The target is a DUF2867 domain-containing protein.

Target sequence: MRVTVVDSPPETSLLNAYHEAKAYTDGYSLDLPFEVTLAEYVEAFYTTWLFKLERLVLATLVDKPSNDKQAAELAAGERIIFAAWTLEAREADQILMCDFLSKTRSWLMCDGNRMWFGSAIVPKAVHSNGKAYLGIGFHLLIPFHRLYSKALLRAAAQKLIRLNKAH

Starting minibinder sequence: QRRLTRKERRRRFFRRIYKLLFLKALRLYLARKKEIEKKKEELEEEDEEEKEEREEEIEELEEELEDLLAALIVLFYTVYQVDFLKQ

Structure prediction before any mutation:
Amino acid sequence: MRVTVVDSPPETSLLNAYHEAKAYTDGYSLDLPFEVTLAEYVEAFYTTWLFKLERLVLATLVDKPSNDKQAAELAAGERIIFAAWTLEAREADQILMCDFLSKTRSWLMCDGNRMWFGSAIVPKAVHSNGKAYLGIGFHLLIPFHRLYSKALLRAAAQKLIRLNKAH
Amino acid sequence: QRRLTRKERRRRFFRRIYKLLFLKALRLYLARKKEIEKKKEELEEEDEEEKEEREEEIEELEEELEDLLAALIVLFYTVYQVDFLKQ
Repeated sequence: MRVTVVDSPPETSLLNAYHEAKAYTDGYSLDLPFEVTLAEYVEAFYTTWLFKLERLVLATLVDKPSNDKQAAELAAGERIIFAAWTLEAREADQILMCDFLSKTRSWLMCDGNRMWFGSAIVPKAVHSNGKAYLGIGFHLLIPFHRLYSKALLRAAAQKLIRLNKAH
Repeated sequence: QRRLTRKERRRRFFRRIYKLLFLKALRLYLARKKEIEKKKEELEEEDEEEKEEREEEIEELEEELEDLLAALIVLFYTVYQVDFLKQ
């Protein structure tokens, strides 16, 4: 299974507004050997071993605890606040999550057997050349962010494959 | 200024724990990597039937190594990102 780098989000994506506004955006896709619903994808994504490690850090360093029931409620459309995020928008095939400081966005979409994960980072300013200014700390973190994003998408796929086999 | 609130002491405590977990995971990663390199060297000296069994063993160890690497990335990135977002 390969994670594909997505240079431009689909025009129908909730991430596209941030891409068009020249915010930093990135995106990744992965094809499963079976079809998946948005609810199945969202619940799996937020309950992987890897995301649970992030949930632990959030609970202990920012007082934003979460549990698997809350992830299931978010996936089912029954919850709008989960861990350190608030649902900004939801459509039949995608969600967009806003962090508690409104600095970043997380985008999840699925279409048949294809899953998408992407991020936006809201700039502090825009350089004269049109590029977003994210602060020196974020520029140093971007390579690690991209590796982490791919790992999150792979972890979600691995979980969905295991769940599909157990069925 | 010099005194830490209860919240700040709690955050320092957990940050220290995450640093220790990162260092332990890093030591395990490096040890696994060396183990895999040694097994690959031994593989070149075995006959063909034993090679297939050893190759499966090496693949399992490489999967464990990838999991350790993911844990290192999440510990480093998430802790650092939390600090940055709060500024």

Every structure and outcome here comes from a prediction model, so treat each as a plausible estimate and not as a measurement.

## Round 1: Positions 77, 79, 84 and 85

In which direction do lysine in place of the binder's Tyr77, isoleucine in place of Val79, tryptophan in place of Phe84 and valine in place of Leu85 push predicted binding?

Downward, so the starting design remains the parent sequence, the best so far and the base for the next round. Tyr77 lies against target Leu141, His145 and Tyr148 and hydrogen-bonds to the histidine. Lysine plausibly suits this largely nonpolar patch poorly, but the variant cannot be placed reliably, and any of the four replacements could contribute.

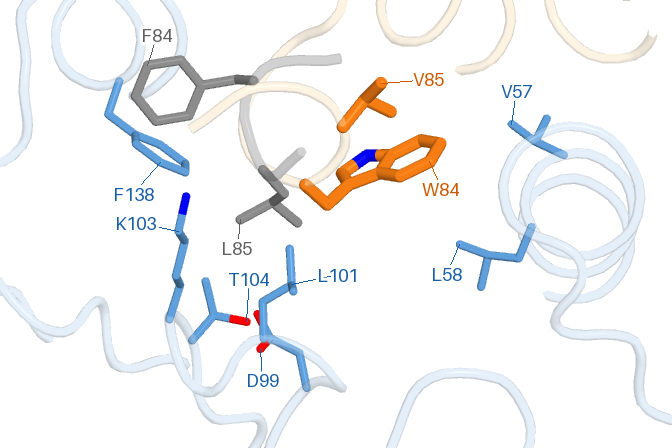
Tryptophan in place of Phe84 and valine in place of Leu85, overlaid on the parent's pose near target Lys103 and Phe138, with old side chains gray, new ones orange and target residues blue. Only one of the repeated predictions is pictured each time, with dashes for its possible hydrogen bonds; a bond that most other predictions lack is treated as absent in the text.

## Round 2: Position 84

What effect does tyrosine in place of the binder's Phe84 have on computed affinity?

No discernible effect, and the parent sequence stays. Phenylalanine rests on target Phe138, whereas tyrosine leans on target Lys103, and binder Leu85 picks up target Leu101. The new contacts may simply offset the lost one.

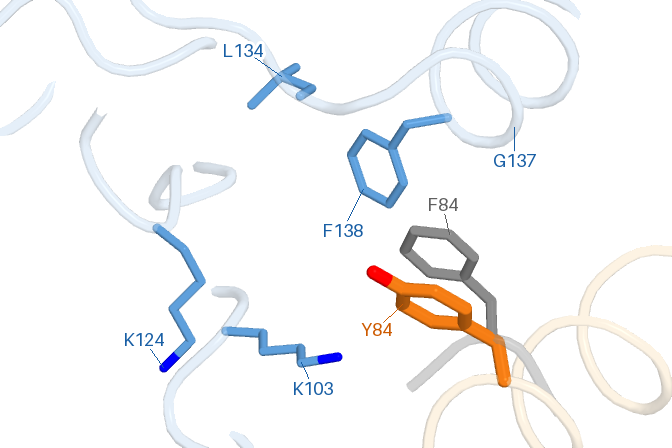
Tyrosine in place of Phe84, with target Lys103, Gly137 and Phe138.

## Round 3: Positions 14, 70, 77 and 84

Do arginine in place of Phe14, isoleucine in place of Ala70, glutamate in place of Tyr77 and leucine in place of Phe84 make a better or a worse binder?

A far worse one is predicted, with no dependable pose. In the parent, Phe14 meets target Thr60, Ala70 sits against target Trp49 and Leu50, and Tyr77 and Phe84 cover mostly nonpolar surface. Removing three contacting rings while adding two charges probably costs packing, though no single replacement can be blamed.

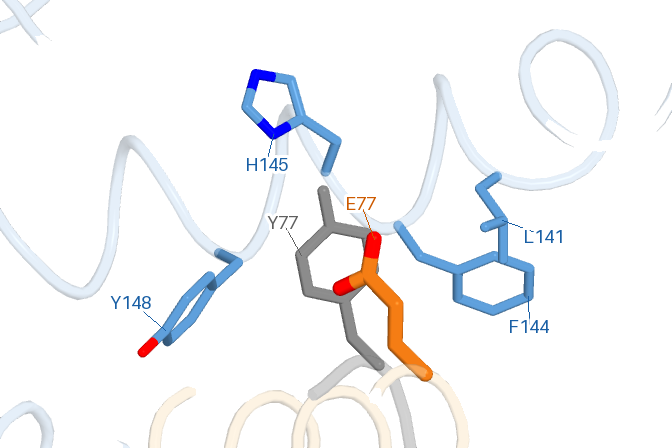
Glutamate in place of Tyr77, with target Leu141, Phe144, His145 and Tyr148.

## Round 4: Position 76

What does asparagine in place of the binder's Phe76 mean for target engagement?

Weaker engagement is predicted. Phe76, on the binder's second helix, packs against the ring of target Phe144. The variant's position is uncertain, but a small polar amide is presumably a poor substitute in a contact between two nonpolar rings.

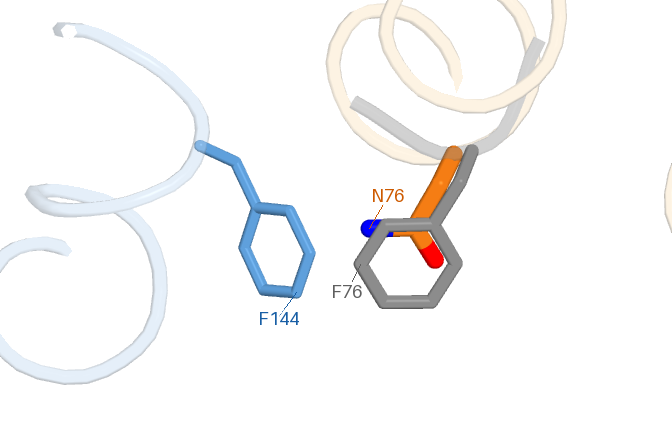
Asparagine in place of Phe76, with target Phe144.

## Round 5: Positions 15, 77, 78 and 84

Would leucine in place of Arg15, tryptophan in place of Tyr77, isoleucine in place of Thr78 and tyrosine in place of Phe84 mature the binder's affinity?

No, they erode predicted affinity, and no reliable pose emerges. Arg15 only grazes target Leu61, and Tyr84 is tolerated alone. Suspicion therefore falls on the added bulk at 77 and 78, which in the parent face target His145 and Val57 respectively, but neither replacement is isolated.

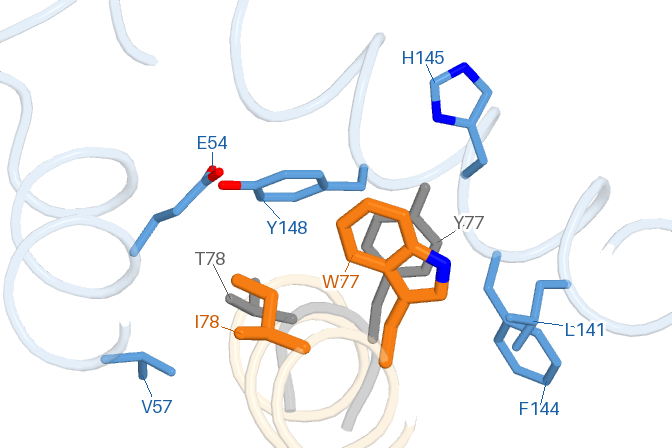
Tryptophan in place of Tyr77 and isoleucine in place of Thr78, with target Val57, His145 and Tyr148.

## Round 6: Position 73

Which way does serine in place of the binder's Ile73 move predicted binding?

Upward, and this variant becomes the parent sequence. Serine keeps isoleucine's contacts with target Leu147 and Tyr148, while binder Thr78 now reaches that tyrosine too. The smaller side chain may let the second helix settle more snugly against the target.

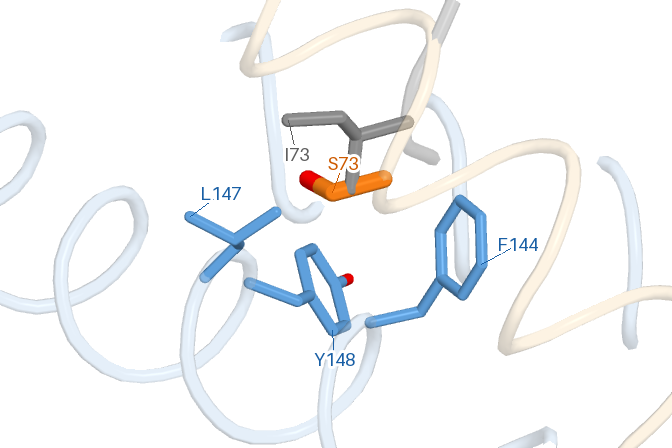
Serine in place of Ile73, with target Phe144, Leu147 and Tyr148.

## Round 7: Positions 66, 67, 70 and 76

How do tyrosine in place of Glu66, isoleucine in place of Asp67, phenylalanine in place of Ala70 and tyrosine in place of Phe76 affect the binder's affinity?

Computed affinity decreases sharply, leaving the pose uncertain. Glu66 forms a salt bridge with target Arg154, Asp67 brushes target Trp49, and Phe76 covers target Leu141 and Phe144. Ala70 already reaches target Trp49 and Leu50 with only a methyl side chain, so crowding by a ring there is one possible cause.

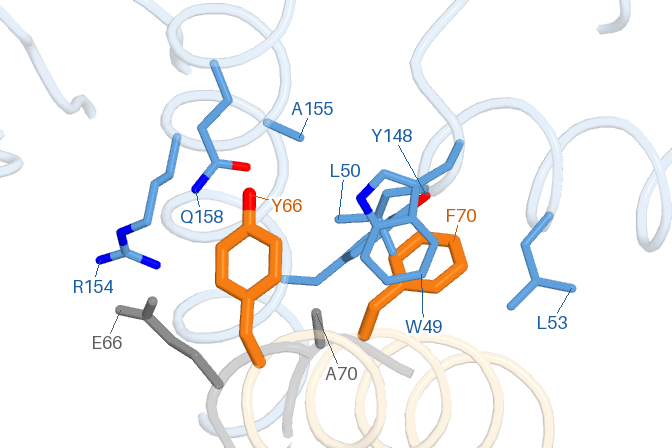
Phenylalanine in place of Ala70 and tyrosine in place of Glu66, overlaid on the parent's pose near target Trp49, Leu50 and Arg154.

## Round 8: Position 66

Does tyrosine in place of Glu66, on its own, make a better or a worse binder?

Neither; predicted binding stays comparable, and the parent keeps glutamate. Tyrosine gives up the salt bridge but lies along target Ala151 and Arg154, hydrogen-bonding to the alanine's backbone. This apparently even trade suggests that the previous round's loss involves the other replacements.

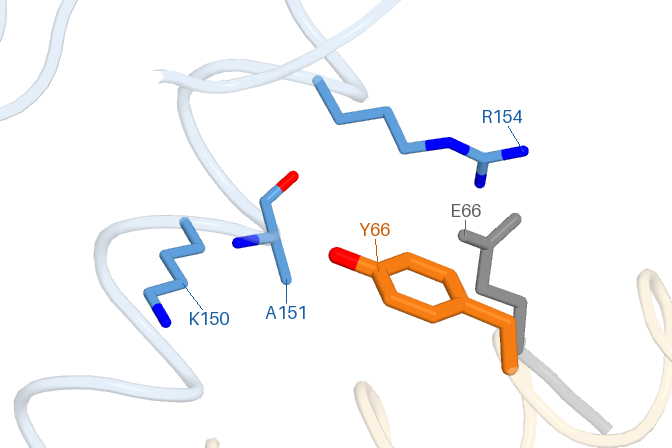
Tyrosine in place of Glu66, with target Lys150, Ala151 and Arg154.

## Round 9: Positions 66, 79, 81 and 82

What happens to engagement with arginine in place of the binder's Glu66, threonine in place of Val79, glutamate in place of Gln81 and leucine in place of Val82?

It is expected to weaken. Arg66 puts a positive charge beside target Arg154, probably turning attraction into repulsion. Thr79 hardly reaches target Leu61, which valine packs against, and binder Thr78 loses target Tyr148. Glu81 gains packing with target Leu141 and Leu82 with target Leu61, apparently too little to compensate.

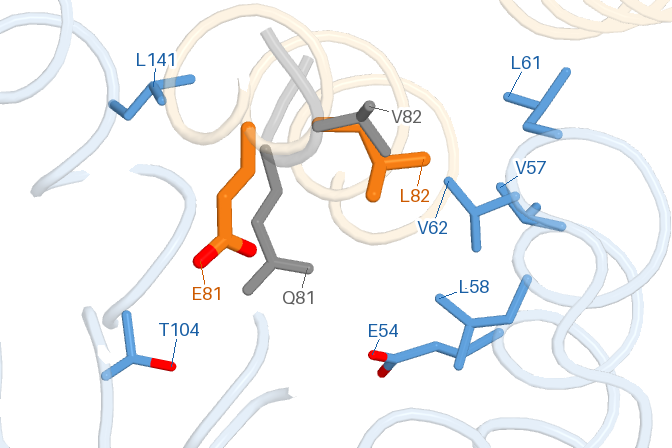
Leucine in place of Val82 and glutamate in place of Gln81, with target Glu54, Leu61, Val62 and Leu141.

## Round 10: Positions 10, 71, 74 and 87

Would tyrosine in place of the binder's Arg10, phenylalanine in place of Ala71, tyrosine in place of Val74 and phenylalanine in place of Gln87 count as affinity maturation?

No, modelled affinity erodes badly, and the binder finds no convincing placement. Tyrosine cannot reproduce Arg10's salt bridge with target Asp63. Val74 nestles among target Leu50, Leu53, Glu54 and Tyr148, where a ring may not fit. Ala71 skims target Trp49 and Gln87's backbone hydrogen-bonds to target Lys103, but their share in the loss is unknown.

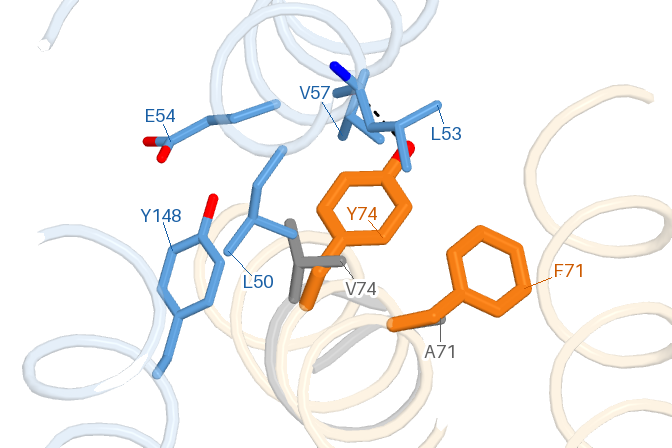
Tyrosine in place of Val74 and phenylalanine in place of Ala71, with target Leu50, Leu53, Glu54 and Tyr148.

## Round 11: Positions 14, 18, 79 and 86

Where do alanine in place of the binder's Phe14, glycine in place of Tyr18, methionine in place of Val79 and alanine in place of Lys86 push predicted binding?

Steeply downward, with no trustworthy pose. On the first helix, Phe14 rests on target Thr60, while Tyr18 covers target Val57 and Leu61 and hydrogen-bonds to Thr60 and the Leu56 backbone. Losing both rings probably matters, and glycine also tends to destabilize helices. The replacements at 79, against target Leu61, and at the lightly engaged 86 cannot be judged separately.

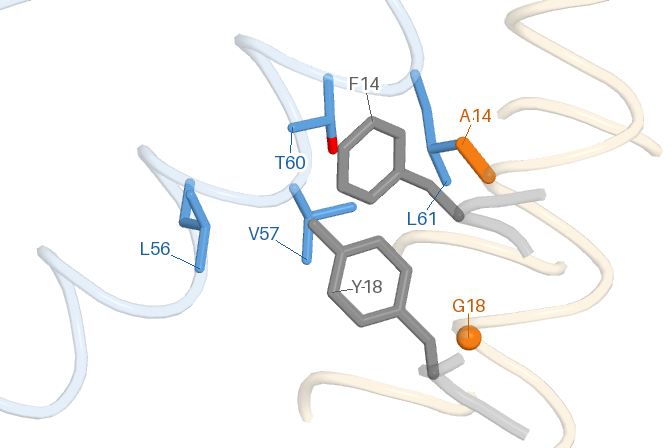
Glycine in place of Tyr18 and alanine in place of Phe14, with target Leu56, Val57, Thr60 and Leu61.

## Round 12: Position 86

What does glutamate in place of the binder's Lys86 do to computed affinity?

Nothing discernible, so lysine stays. It only brushes target Leu101 and Lys103, and glutamate is just as loosely engaged with those residues and target Val62. Such glancing contact may explain why even a reversed charge is tolerated.

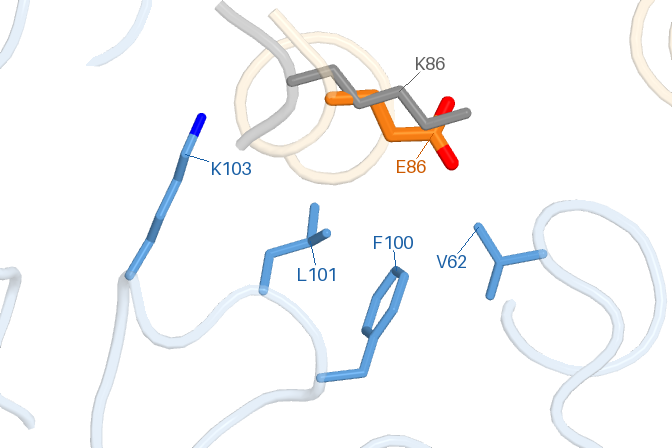
Glutamate in place of Lys86, with target Val62, Leu101 and Lys103.

## Round 13: Positions 73, 77, 78 and 80

Is the binder better or worse with methionine in place of Ser73, valine in place of Tyr77, phenylalanine in place of Thr78 and lysine in place of Tyr80?

Worse, by prediction. Tyr77 spans target Leu141, Phe144, His145 and Tyr148, and Tyr80 also meets that leucine, whereas neither Val77 nor Lys80 holds a lasting contact. Phe78 keeps target Val57 but loses Glu54 and Tyr148, and Met73 finds no new partners. Binder Val74 also loses target Leu50, and binder Gln87 its hydrogen bond to target Lys103, so the cost seems widely spread.

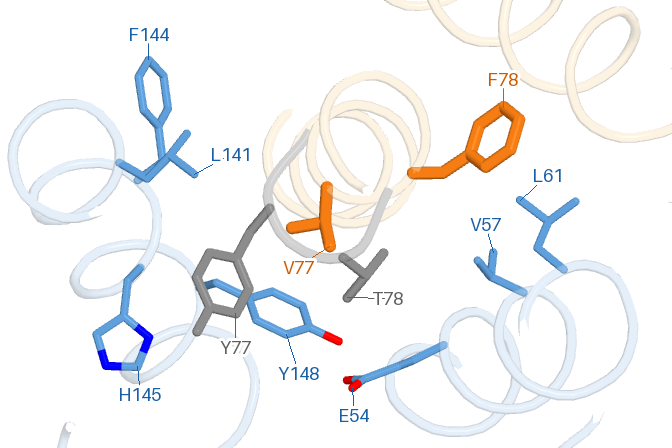
Valine in place of Tyr77 and phenylalanine in place of Thr78, with target Val57, Leu141, His145 and Tyr148.

## Round 14: Positions 63, 67, 74 and 85

How does engagement respond to aspartate in place of the binder's Glu63, asparagine in place of Asp67, alanine in place of Val74 and tyrosine in place of Leu85?

Much stronger engagement is predicted, and all four replacements join Ser73 in the parent sequence. Tyr85 keeps leucine's packing and backbone hydrogen bond with target Lys103, spreads over target Asp99, Phe100 and Leu101, and hydrogen-bonds to the aspartate. A ring tipped with a hydroxyl seems well suited to this mixed surface.

Asn67 packs against target Trp49, which aspartate only grazes, while binder position 63 makes no lasting contact either way. Ala74 retains only target Tyr148 of valine's partners, yet may relieve crowding. No one replacement can claim the gain.

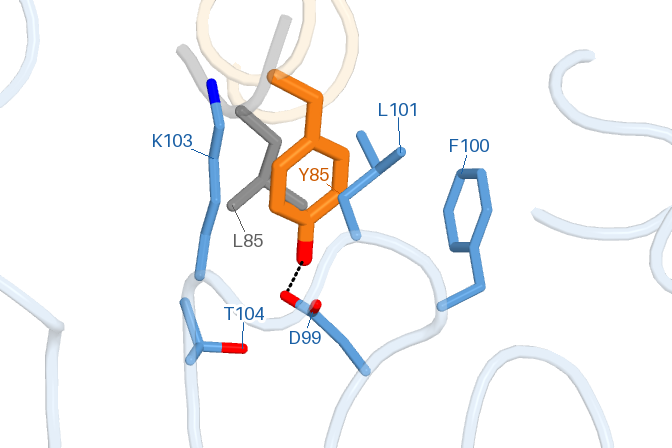
Tyrosine in place of Leu85, with target Asp99, Phe100, Leu101 and Lys103.

## Round 15: Positions 14, 74, 78 and 84

Would tyrosine in place of Phe14, leucine in place of Ala74, valine in place of Thr78 and tyrosine in place of Phe84 mature the binder's affinity?

No, predicted affinity falls a long way. Tyr14 keeps target Thr60, Val78 loses target Tyr148, and Tyr84 trades target Leu141 for hydrogen bonds to target Lys124 and the Leu134 backbone. Leu74 adds target Leu50, Leu53 and Glu54, but binder Leu75 loses that same Leu53, and binder Tyr18 its hydrogen bond to target Leu56. Perhaps leucine wedges the helices apart even as it touches more residues.

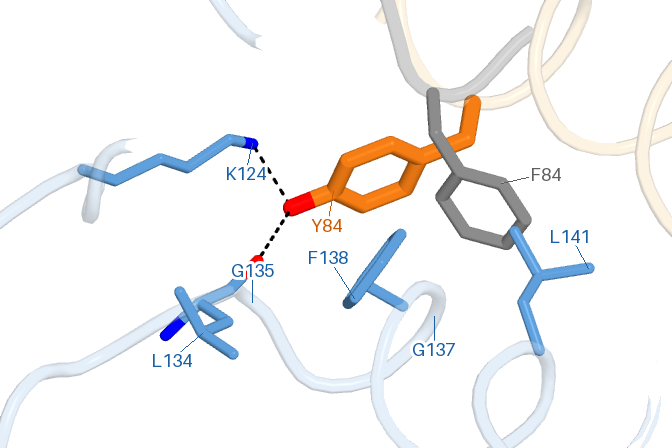
Tyrosine in place of Phe84, with target Lys124, Leu134, Gly137 and Phe138.

## Round 16: Position 78

In which direction does valine in place of the binder's Thr78, by itself, push predicted binding?

Nowhere; it stays put, as does the parent sequence. Valine resembles threonine in shape and meets the same target residues, Glu54, Val57 and Tyr148, while binder Tyr77 gains target Phe144. The threonine hydroxyl appears dispensable.

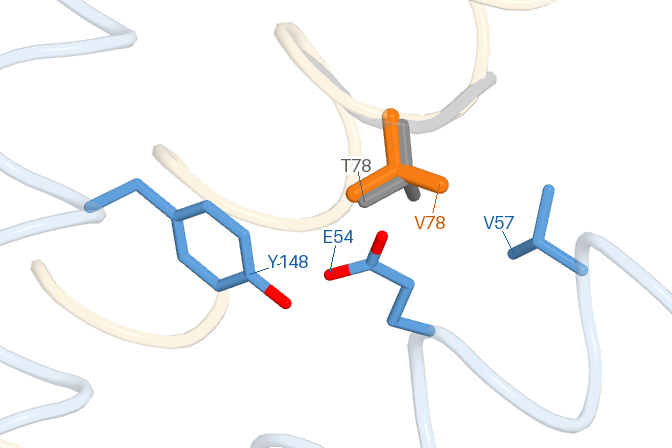
Valine in place of Thr78, with target Glu54, Val57 and Tyr148.

## Round 17: Position 14

What is the effect on computed affinity of tyrosine in place of the binder's Phe14 alone?

None to speak of, so phenylalanine stays. Either ring rests on target Thr60, and binder Leu69 loses target Leu147 at no evident cost. Leu74 is thus the likeliest cause of the drop in round 15, although it is never tried alone and Tyr84's neutral result comes from an earlier parent.

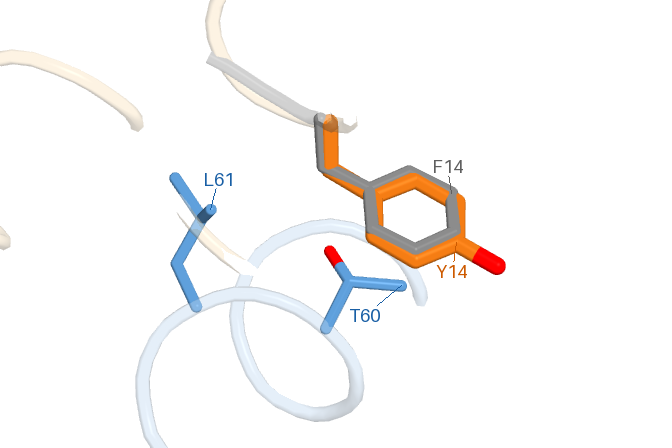
Tyrosine in place of Phe14, with target Thr60 and Leu61.

## What the predictions favor

The best design comes from round 14 and is predicted to bind far better than the start. It carries Asp63, Asn67, Ser73, Ala74 and Tyr85.

Final sequence: QRRLTRKERRRRFFRRIYKLLFLKALRLYLARKKEIEKKKEELEEEDEEEKEEREEEIEELEDELENLLAALSALFYTVYQVDFYKQ

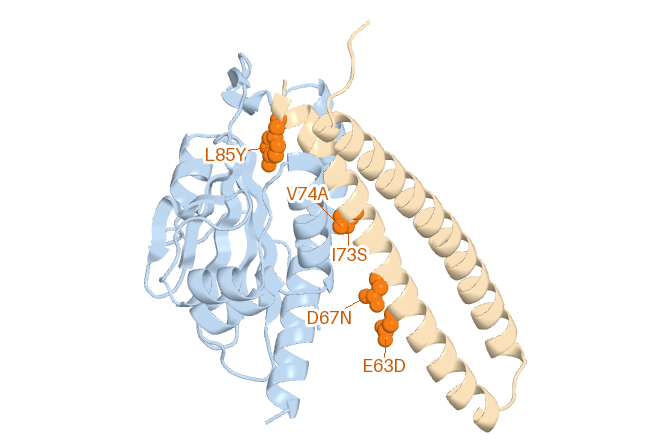
The whole final complex, with the target pale blue, the binder pale orange and the side chains that differ from the start as orange spheres.

The predictions favor small side chains where the binder's second helix meets target Trp49, Leu50, Leu147 and Tyr148: alanine at 70 and 74, and serine at 73. Only the serine's benefit is shown in isolation. Farther along, they favor rings, with Phe76, Tyr77 and Phe84 covering the target surface from Phe138 to Tyr148, and Tyr85 reaching target Asp99 through Lys103.

Against target Val57, Thr60 and Leu61, the favored binder residues are phenylalanine or tyrosine at 14, tyrosine at 18, threonine or valine at 78, and valine at 79. Binder Lys7, Arg10 and Arg11 supply positive charge to target Asp63, while glutamate or tyrosine at 66 suits target Arg154.

Judging mostly from combined replacements, the predictions disfavor bulk at binder positions 70 and 74, a positive charge at 66, and small or charged side chains in place of the rings at 14, 18, 76 and 77.